Student: What is the target, and where does the binder sit on it?

Tutor: It is a DUF1579 domain-containing protein, possibly just one domain of it. The site is a set of strands, largely hydrophobic, bordered by loops carrying aromatic and positively charged side chains. All structures and changes in binding here are computed, with none measured in a lab.

Student: These are the sequences, then.

Target: MAQDHLAASSPLPEHARLSAFAGEWDGEEMVFPSRWTAGGPATSRTVARMDLNGFYLIQDSVQMRDGKQVFATHGLFTYDRDDRTYKLFWYDSLGYTPPSPASGGWVGNTLTLVRGSLRGNARHVYEIINEDSYSLKIQFSPDAEGWADVLTGVYRRIH

Starting minibinder, 87 residues: MRGVSREELRRRFREAMRKPWFRDRLKELLAEVFREQFIQQAVNALDDDQLFDLFIDLYEELEPDDPDYELVVDLYEEFYDKFVRGR

Folding the sequences together gives this model.
């Protein structure tokens, strides 16, 4: 019996739920300071779309400080039906090659995705506020017991 | 490590962090080991005690085939020689 290409695969409701983030967004962000780098306010522009037959949310974001682009990211969000978790493959404009995706899921209107290693733990915490706004916290924990903010933001849909 | 408590290593690490040469070496290590932008930023925001715990945990848990292994071991051994043994 031929496997699967006789009928088109369809995304699951879990894939479709990611469409809440699709669109164009203006972000107001706060970058937290470190020992060698001042923090401060930033802005961002995010464009995201459901793509690849609706299985992925493809997200591109640029961050500006003092009128200059200082950082950019490319994120691929999906739902992994094999282990029943959401996945985030996250790439940045500093050339880091991620060894593995972040993973997690929804609790209420909050999507939390965690990536851990011997180098500590990062998590992305997305909260849907309404159909035209969401918030993000990017947080770090060396031991997954206490989480510190690295970046926070509130994003408003353009049109 | 053996024969020296973690509490004493922590105290010696605080002493080491007062030396500009050690802070510079640690800063370079952190930049090489924590290459993801937000993680590097976050690690640079840790206080000295949190940074100590992360550094010691890395030293204890990295496998010899990790690309950062020699960098971490080299700094740990210099730390130990200079601040624990008093060399």
């Amino acid at each position: 019996m031929a496997q699967d290409h006789l009928a088109a695969s369809s995304p699951l409701p879990e894939h479709a739920r990611l469409s809440a983030f699709a669109g164009e967004w203006d972000g107001e962000e706060m970058v937290f300071p470190s020992r060698w780098t001042a923090g401060g306010p930033a802005t961002s522009r995010t464009v995201a779309r459901m793509d690849l037959n609706g299985f992925y949310l493809i997200q591109d974001s640029v961050q500006m400080r003092d009128g200059k682009q200082v950082f950019a990211t490319h994120g691929l969000f999906t739902y992994d039906r094999d282990d029943r978790t959401y996945k985030l493959f996250w790439y940045d404009s500093l050339g880091y090659t991620p060894p593995s995706p972040a993973s997690g899921g929804w609790v209420g209107n909050t999507l939390t995705l965690v990536r851990g290693s011997l180098r500590g733990n990062a998590r992305h915490v997305y909260e849907i506020i309404n159909e035209d706004s969401y918030s993000l916290k990017i947080q770090f924990s060396p031991d997954a017991e206490g989480w510190a903010d690295v970046l926070t933001g509130v994003y408003r849909r353009i049109h | 490590m053996r024969g020296v408590s973690r509490e004493e290593l922590r105290r010696r690490f605080r002493e080491a962090m007062r030396k500009p040469w050690f802070r510079d070496r640690l800063k370079e290590l952190l930049a090489e080991v924590f290459r993801e932008q937000f993680i590097q930023q976050a690690v640079n925001a840790l206080d000295d005690d949190q940074l100590f715990d992360l550094f010691i945990d890395l030293y204890e848990e990295l496998e010899p085939d990790d690309p950062d292994y020699e960098l971490v071991v080299d700094l740990y051994e210099e730390f130990y020689d200079k601040f624990v043994r008093g060399r």

What does D48R/E61K do to the binder in the first round?

Tutor: Predicted affinity falls sharply. Binder D48 forms a salt bridge with target R35, and E61 rests against target L118. With both acids turned basic, no reliable pose emerges. Repulsion from the target's arginines is a plausible cause.

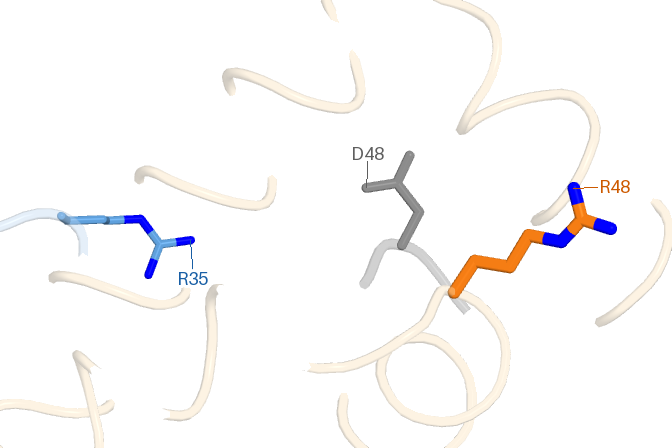
Binder edit D48R near target R35, with the old side chain gray, the new one orange and target residues blue. Each close-up shows one of several predicted models, with close polar atoms joined by dashes; the discussion ignores those that don't recur across predictions.

Student: What about Q37V/E61I?

Tutor: It comes out far behind in the prediction. Binder Q37 lies against target F71 and L94, and the variant has no dependable placement. Valine may be too short to reach them, though losing the acid at 61 could matter as much.

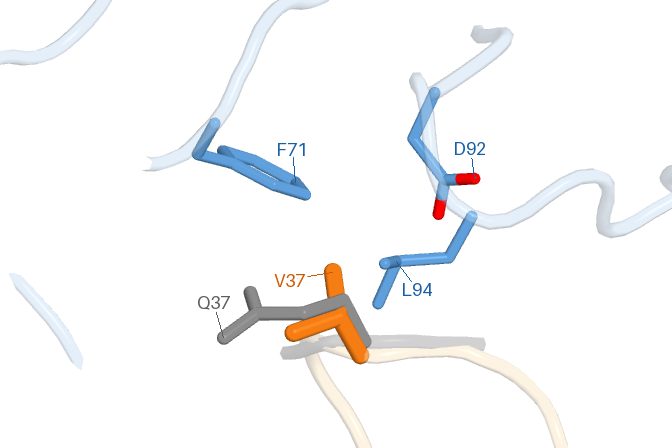
Q37V overlaid on the baseline pose, with target F71, D92 and L94.

Student: And Q40M alone?

Tutor: The predicted effect is strongly negative. Binder Q40 has no consistent contact with the target, yet the variant cannot be placed with confidence. The contacts don't explain this.

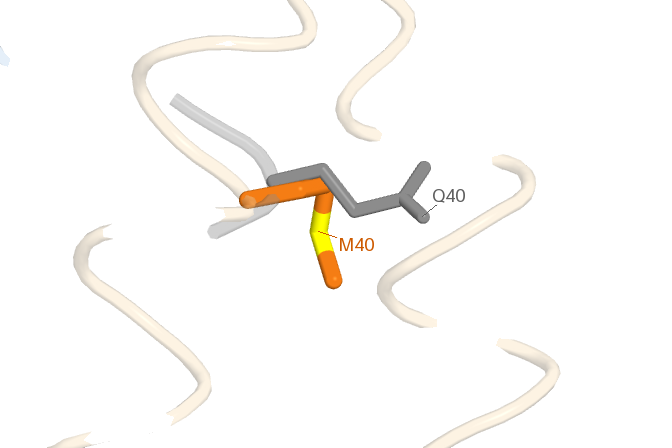
Q40M overlaid on the baseline pose, with no target residue near enough to draw.

Student: How does V33E/F34W fare?

Tutor: It is predicted to be very harmful. Both original residues, in the binder's second helix, lean on target R119, and V33 hydrogen-bonds to it through the backbone. The pose becomes uncertain, perhaps because the new charge or the larger ring disturbs that fit.

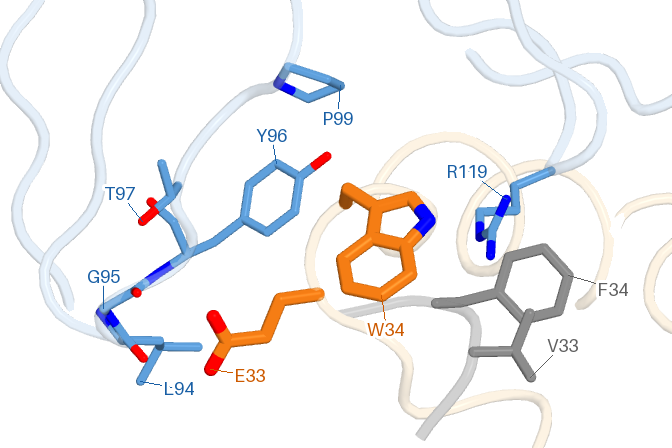
V33E/F34W overlaid on the baseline pose, with target residues including Y96 and R119.

Student: What happens with I39K?

Tutor: Predicted affinity falls steeply, and no convincing pose remains. I39, in the binder's third helix, nestles against target A122 and F140. Lysine would put a charge on that greasy patch, which is probably costly.

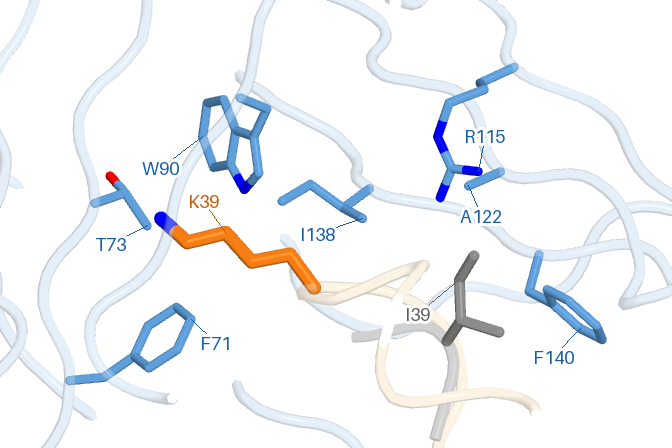
I39K overlaid on the baseline pose, with target residues including R115, A122 and F140.

Student: And E36D?

Tutor: This round ends far behind in the prediction. Binder E36, in a loop, touches target Y96 and forms a salt bridge with R115. Aspartate keeps the charge but is one carbon shorter, and the pose turns unreliable. Reach may be the problem in this setting.

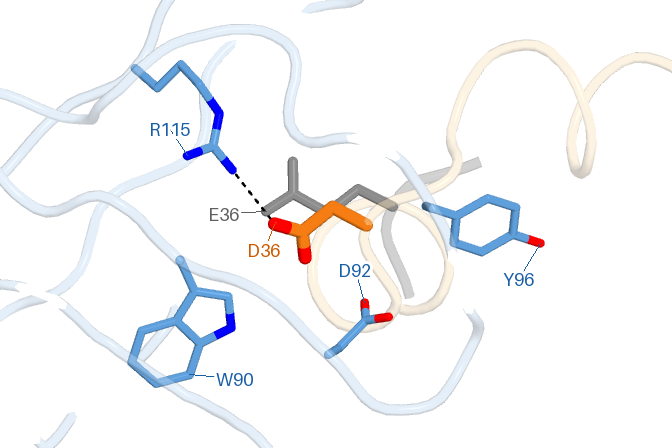
E36D with target W90, D92, Y96 and R115.

Student: What does D66T do?

Tutor: Its predicted effect is heavily negative. D66, in another binder loop, pairs with target R119. Threonine cannot make that salt bridge, which may be why no clear pose is found. The starting design is still the baseline.

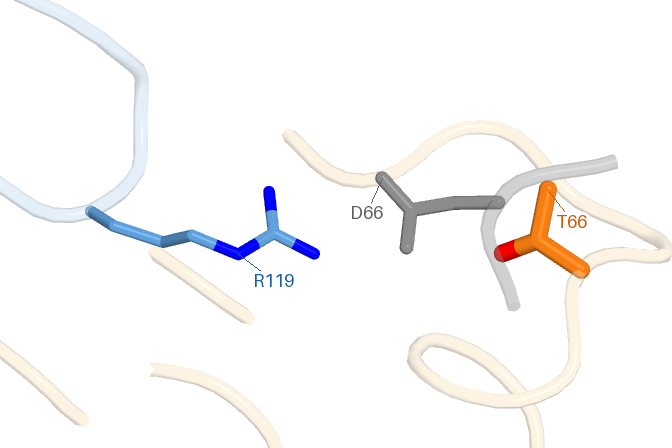
D66T overlaid on the baseline pose, with target R119.

Student: How about F34A/Q41I?

Tutor: The pair is predicted to be severely harmful, with no trustworthy pose. Alanine removes the ring lying against target R119. Isoleucine cannot replace the hydrogen bonds from binder Q41 to the backbone of target F32 and V150. Either loss could be responsible.

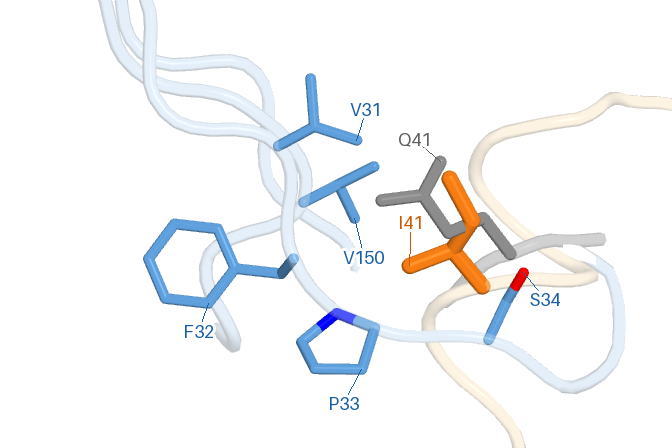
Q41I with target V31, F32, P33, S34 and V150.

Student: What comes of R23Q/F38Y?

Tutor: Predicted affinity rises, and this becomes the baseline. Binder Y38 keeps the phenylalanine's contacts with target F71, I138, V150 and L151, and adds W90. Position 23 only grazes target W36 before, and R35 and W36 after. Fuller packing could help, as could removing a positive charge near target R35; the edits aren't separated.

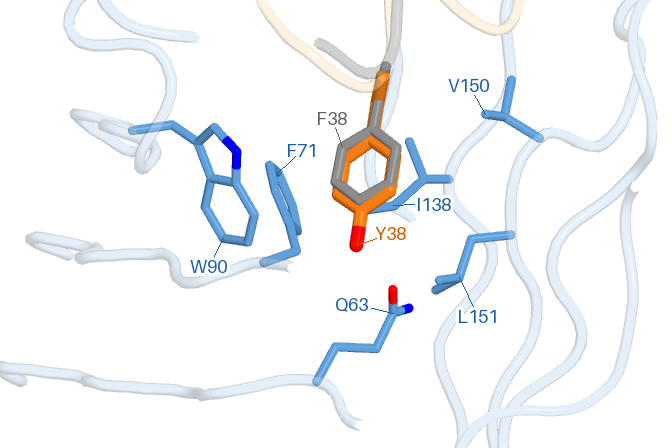
F38Y with target residues including F71, W90, I138 and V150.

Student: And E36D/Q37F/A42G on that baseline?

Tutor: The predicted effect is positive, so all three carry forward. Binder D36 keeps the salt bridge to target R115 and now also packs against it. F37 sets a ring against target F71 and L94, giving up a backbone hydrogen bond to D92. G42 only brushes target F140 and V150, whereas alanine sat against F140.

Elsewhere, binder I39 gains target N121 and Q40 hydrogen-bonds to Y96, while some packing on target L151, V150 and P142 is lost. Since E36D alone is harmful in the earlier prediction, its effect seems to depend on its neighbors. Perhaps the helix settles differently, bringing R115 within easy reach.

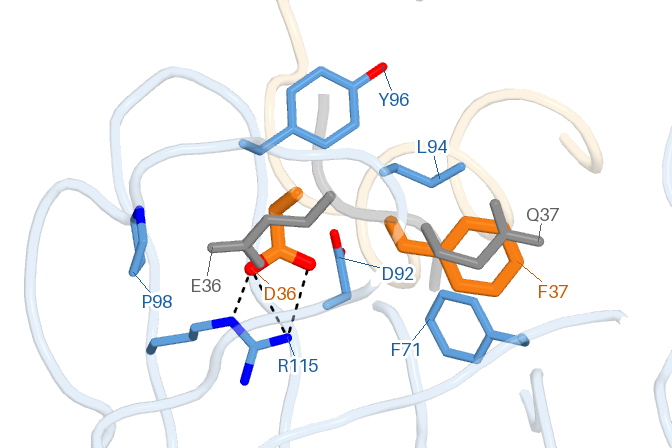
Q37F and E36D with target residues including F71, L94, Y96 and R115.

Student: What about Y38D/Q40M?

Tutor: It comes out ahead in the prediction and is the new baseline. Binder D38 gives up the ring's packing on target F71 and V150 but still touches I138, hydrogen-bonds to W90 and forms a salt bridge with R115. Those polar partners probably let an acid sit in an otherwise hydrophobic spot.

M40 loses the hydrogen bond to target Y96 and hardly reaches it. Binder F34, Q41 and D57 gain contacts, M17 and L30 lose theirs, and binder R35 no longer sits close to the like-charged target R119. D38 is the tempting explanation, but no variant isolates it.

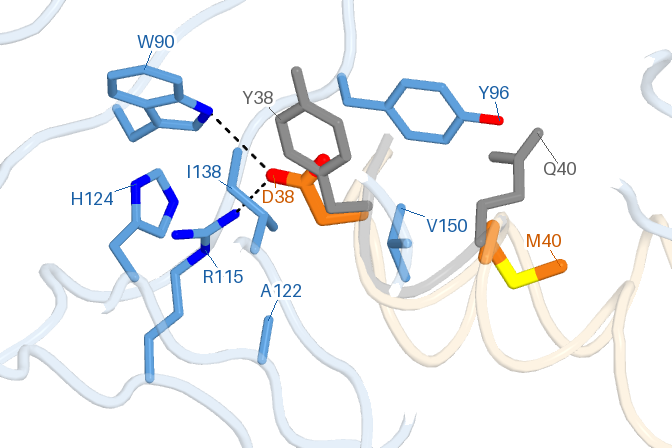
Y38D/Q40M with target residues including W90, Y96, R115 and I138.

Student: How does K27L do?

Tutor: It is predicted to be helpful and joins the baseline. Binder K27 lies against target W36, whereas L27 merely skims target R35. Binder F37, M40 and Q41 now close around W36, although Q41 loses a hydrogen bond to target T37. The benefit looks indirect: removing the lysine may free the tryptophan to meet the third helix.

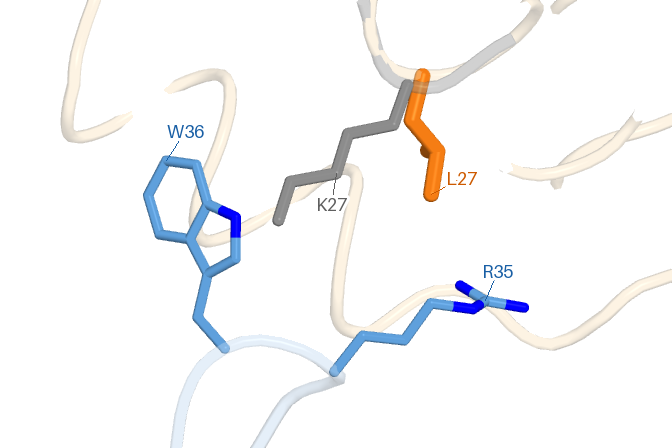
K27L with target R35 and W36.

Student: And G42D/L58F?

Tutor: Predicted affinity falls a long way, and the binder adopts a different pose. Position 42 moves from the edge of target F140 and V150 to L94, while 58 leaves target L118 and R119 for W36. The former arrangement may not accommodate the acid, the bigger ring, or both.

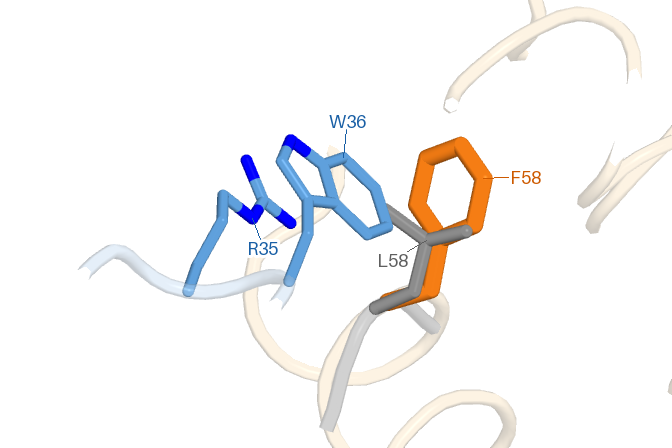
L58F with target R35 and W36, the old binder overlaid on the new pose.

Student: What does D36L/L51M/E61I give?

Tutor: A strongly negative predicted effect, with no settled pose. The edits remove the salt bridges from binder D36 to target R115 and from E61 to R119. L51 only grazes target R35, so the lost acids are the likelier cause.

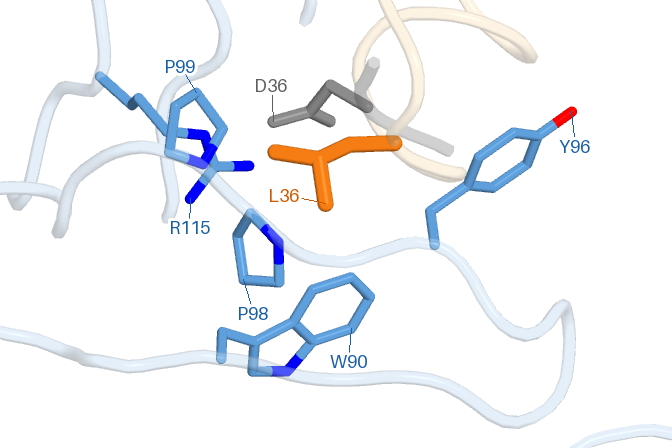
D36L with target residues including W90, Y96 and R115.

Student: And D36S/L46N?

Tutor: That pair lands far behind in the prediction, again without a credible pose. Serine gives up the charge pairing with target R115. Binder L46 packs against target F140 and hydrogen-bonds to target R35 through its backbone. Asparagine could keep that bond but is a poor partner for the ring.

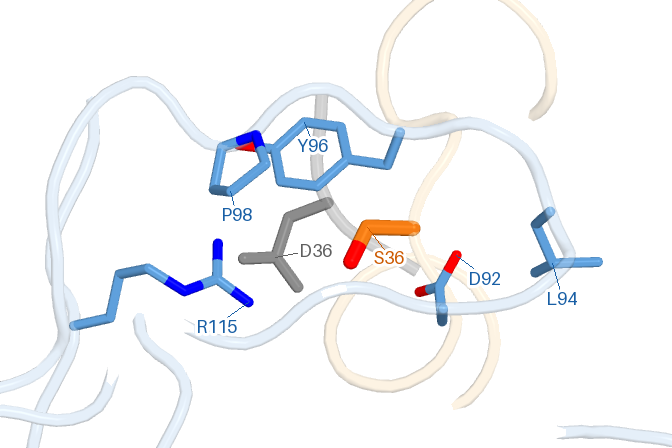
D36S with target residues including D92, Y96 and R115.

Student: What happens with V43I/N44R?

Tutor: Predicted affinity falls, though less drastically, and the baseline stays. Binder I43 meets target F140 just as valine does. R44 keeps the backbone-to-backbone bond with target R35 and the contact with W36, but loses asparagine's other hydrogen bond and packing with R35. Binder F37, M40 and Q41 all leave W36, while L27 picks it up. A long, positive side chain may unsettle this loop.

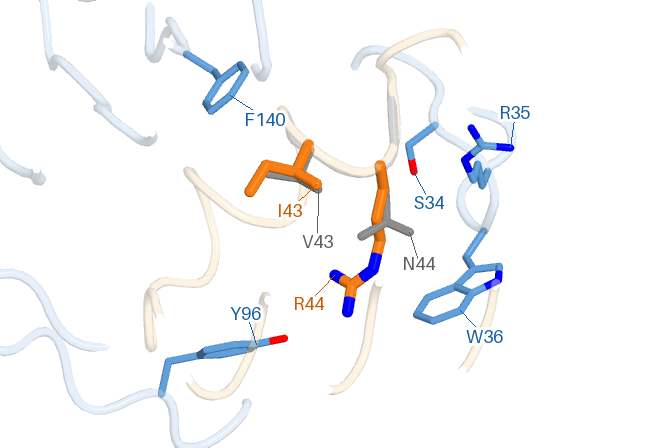
N44R and V43I with target residues including R35, W36 and F140.

Student: Which design is best overall?

Tutor: The baseline after K27L. It carries R23Q/K27L/E36D/Q37F/F38D/Q40M/A42G, comes out far ahead of the start in the prediction, and has a confidently modelled interface.

Final sequence: MRGVSREELRRRFREAMRKPWFQDRLLELLAEVFRDFDIMQGVNALDDDQLFDLFIDLYEELEPDDPDYELVVDLYEEFYDKFVRGR

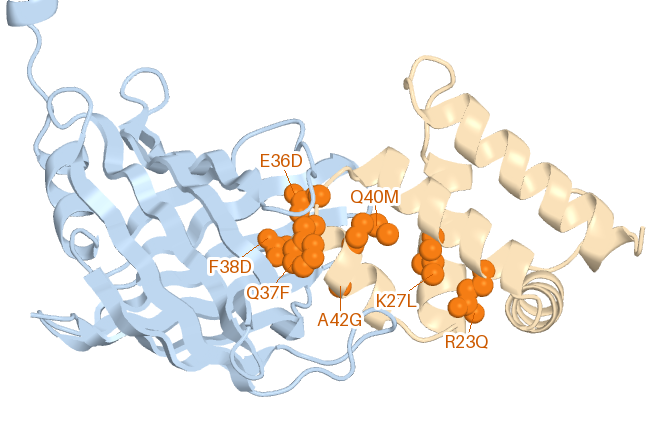
The final complex, with the target pale blue, the binder pale orange and side chains that differ from the start as orange spheres.

Student: So what does this target want from a binder?

Tutor: The predictions favor acids facing its arginines: binder 36 and 38 at target R115, 48 at target R35, and 57 and 61 at R119. They favor hydrophobic side chains too: F34 against target R119 and G120, F37 against F71 and L94, I39, V43 and L46 around F140, and L58 and L62 on L118. Binder Q41 and N44 supply hydrogen bonds to the target's backbone and, with F37 and M40, surround target W36.

They disfavor lysine at 27 or 39 and threonine at 66. On evidence from combined edits, they also disfavor losing the acid at 36, 48 or 61, an acid at 42 and arginine at 44. Context matters, since E36D and Q40M are each predicted to be harmful alone on the starting design, yet both belong to the best one.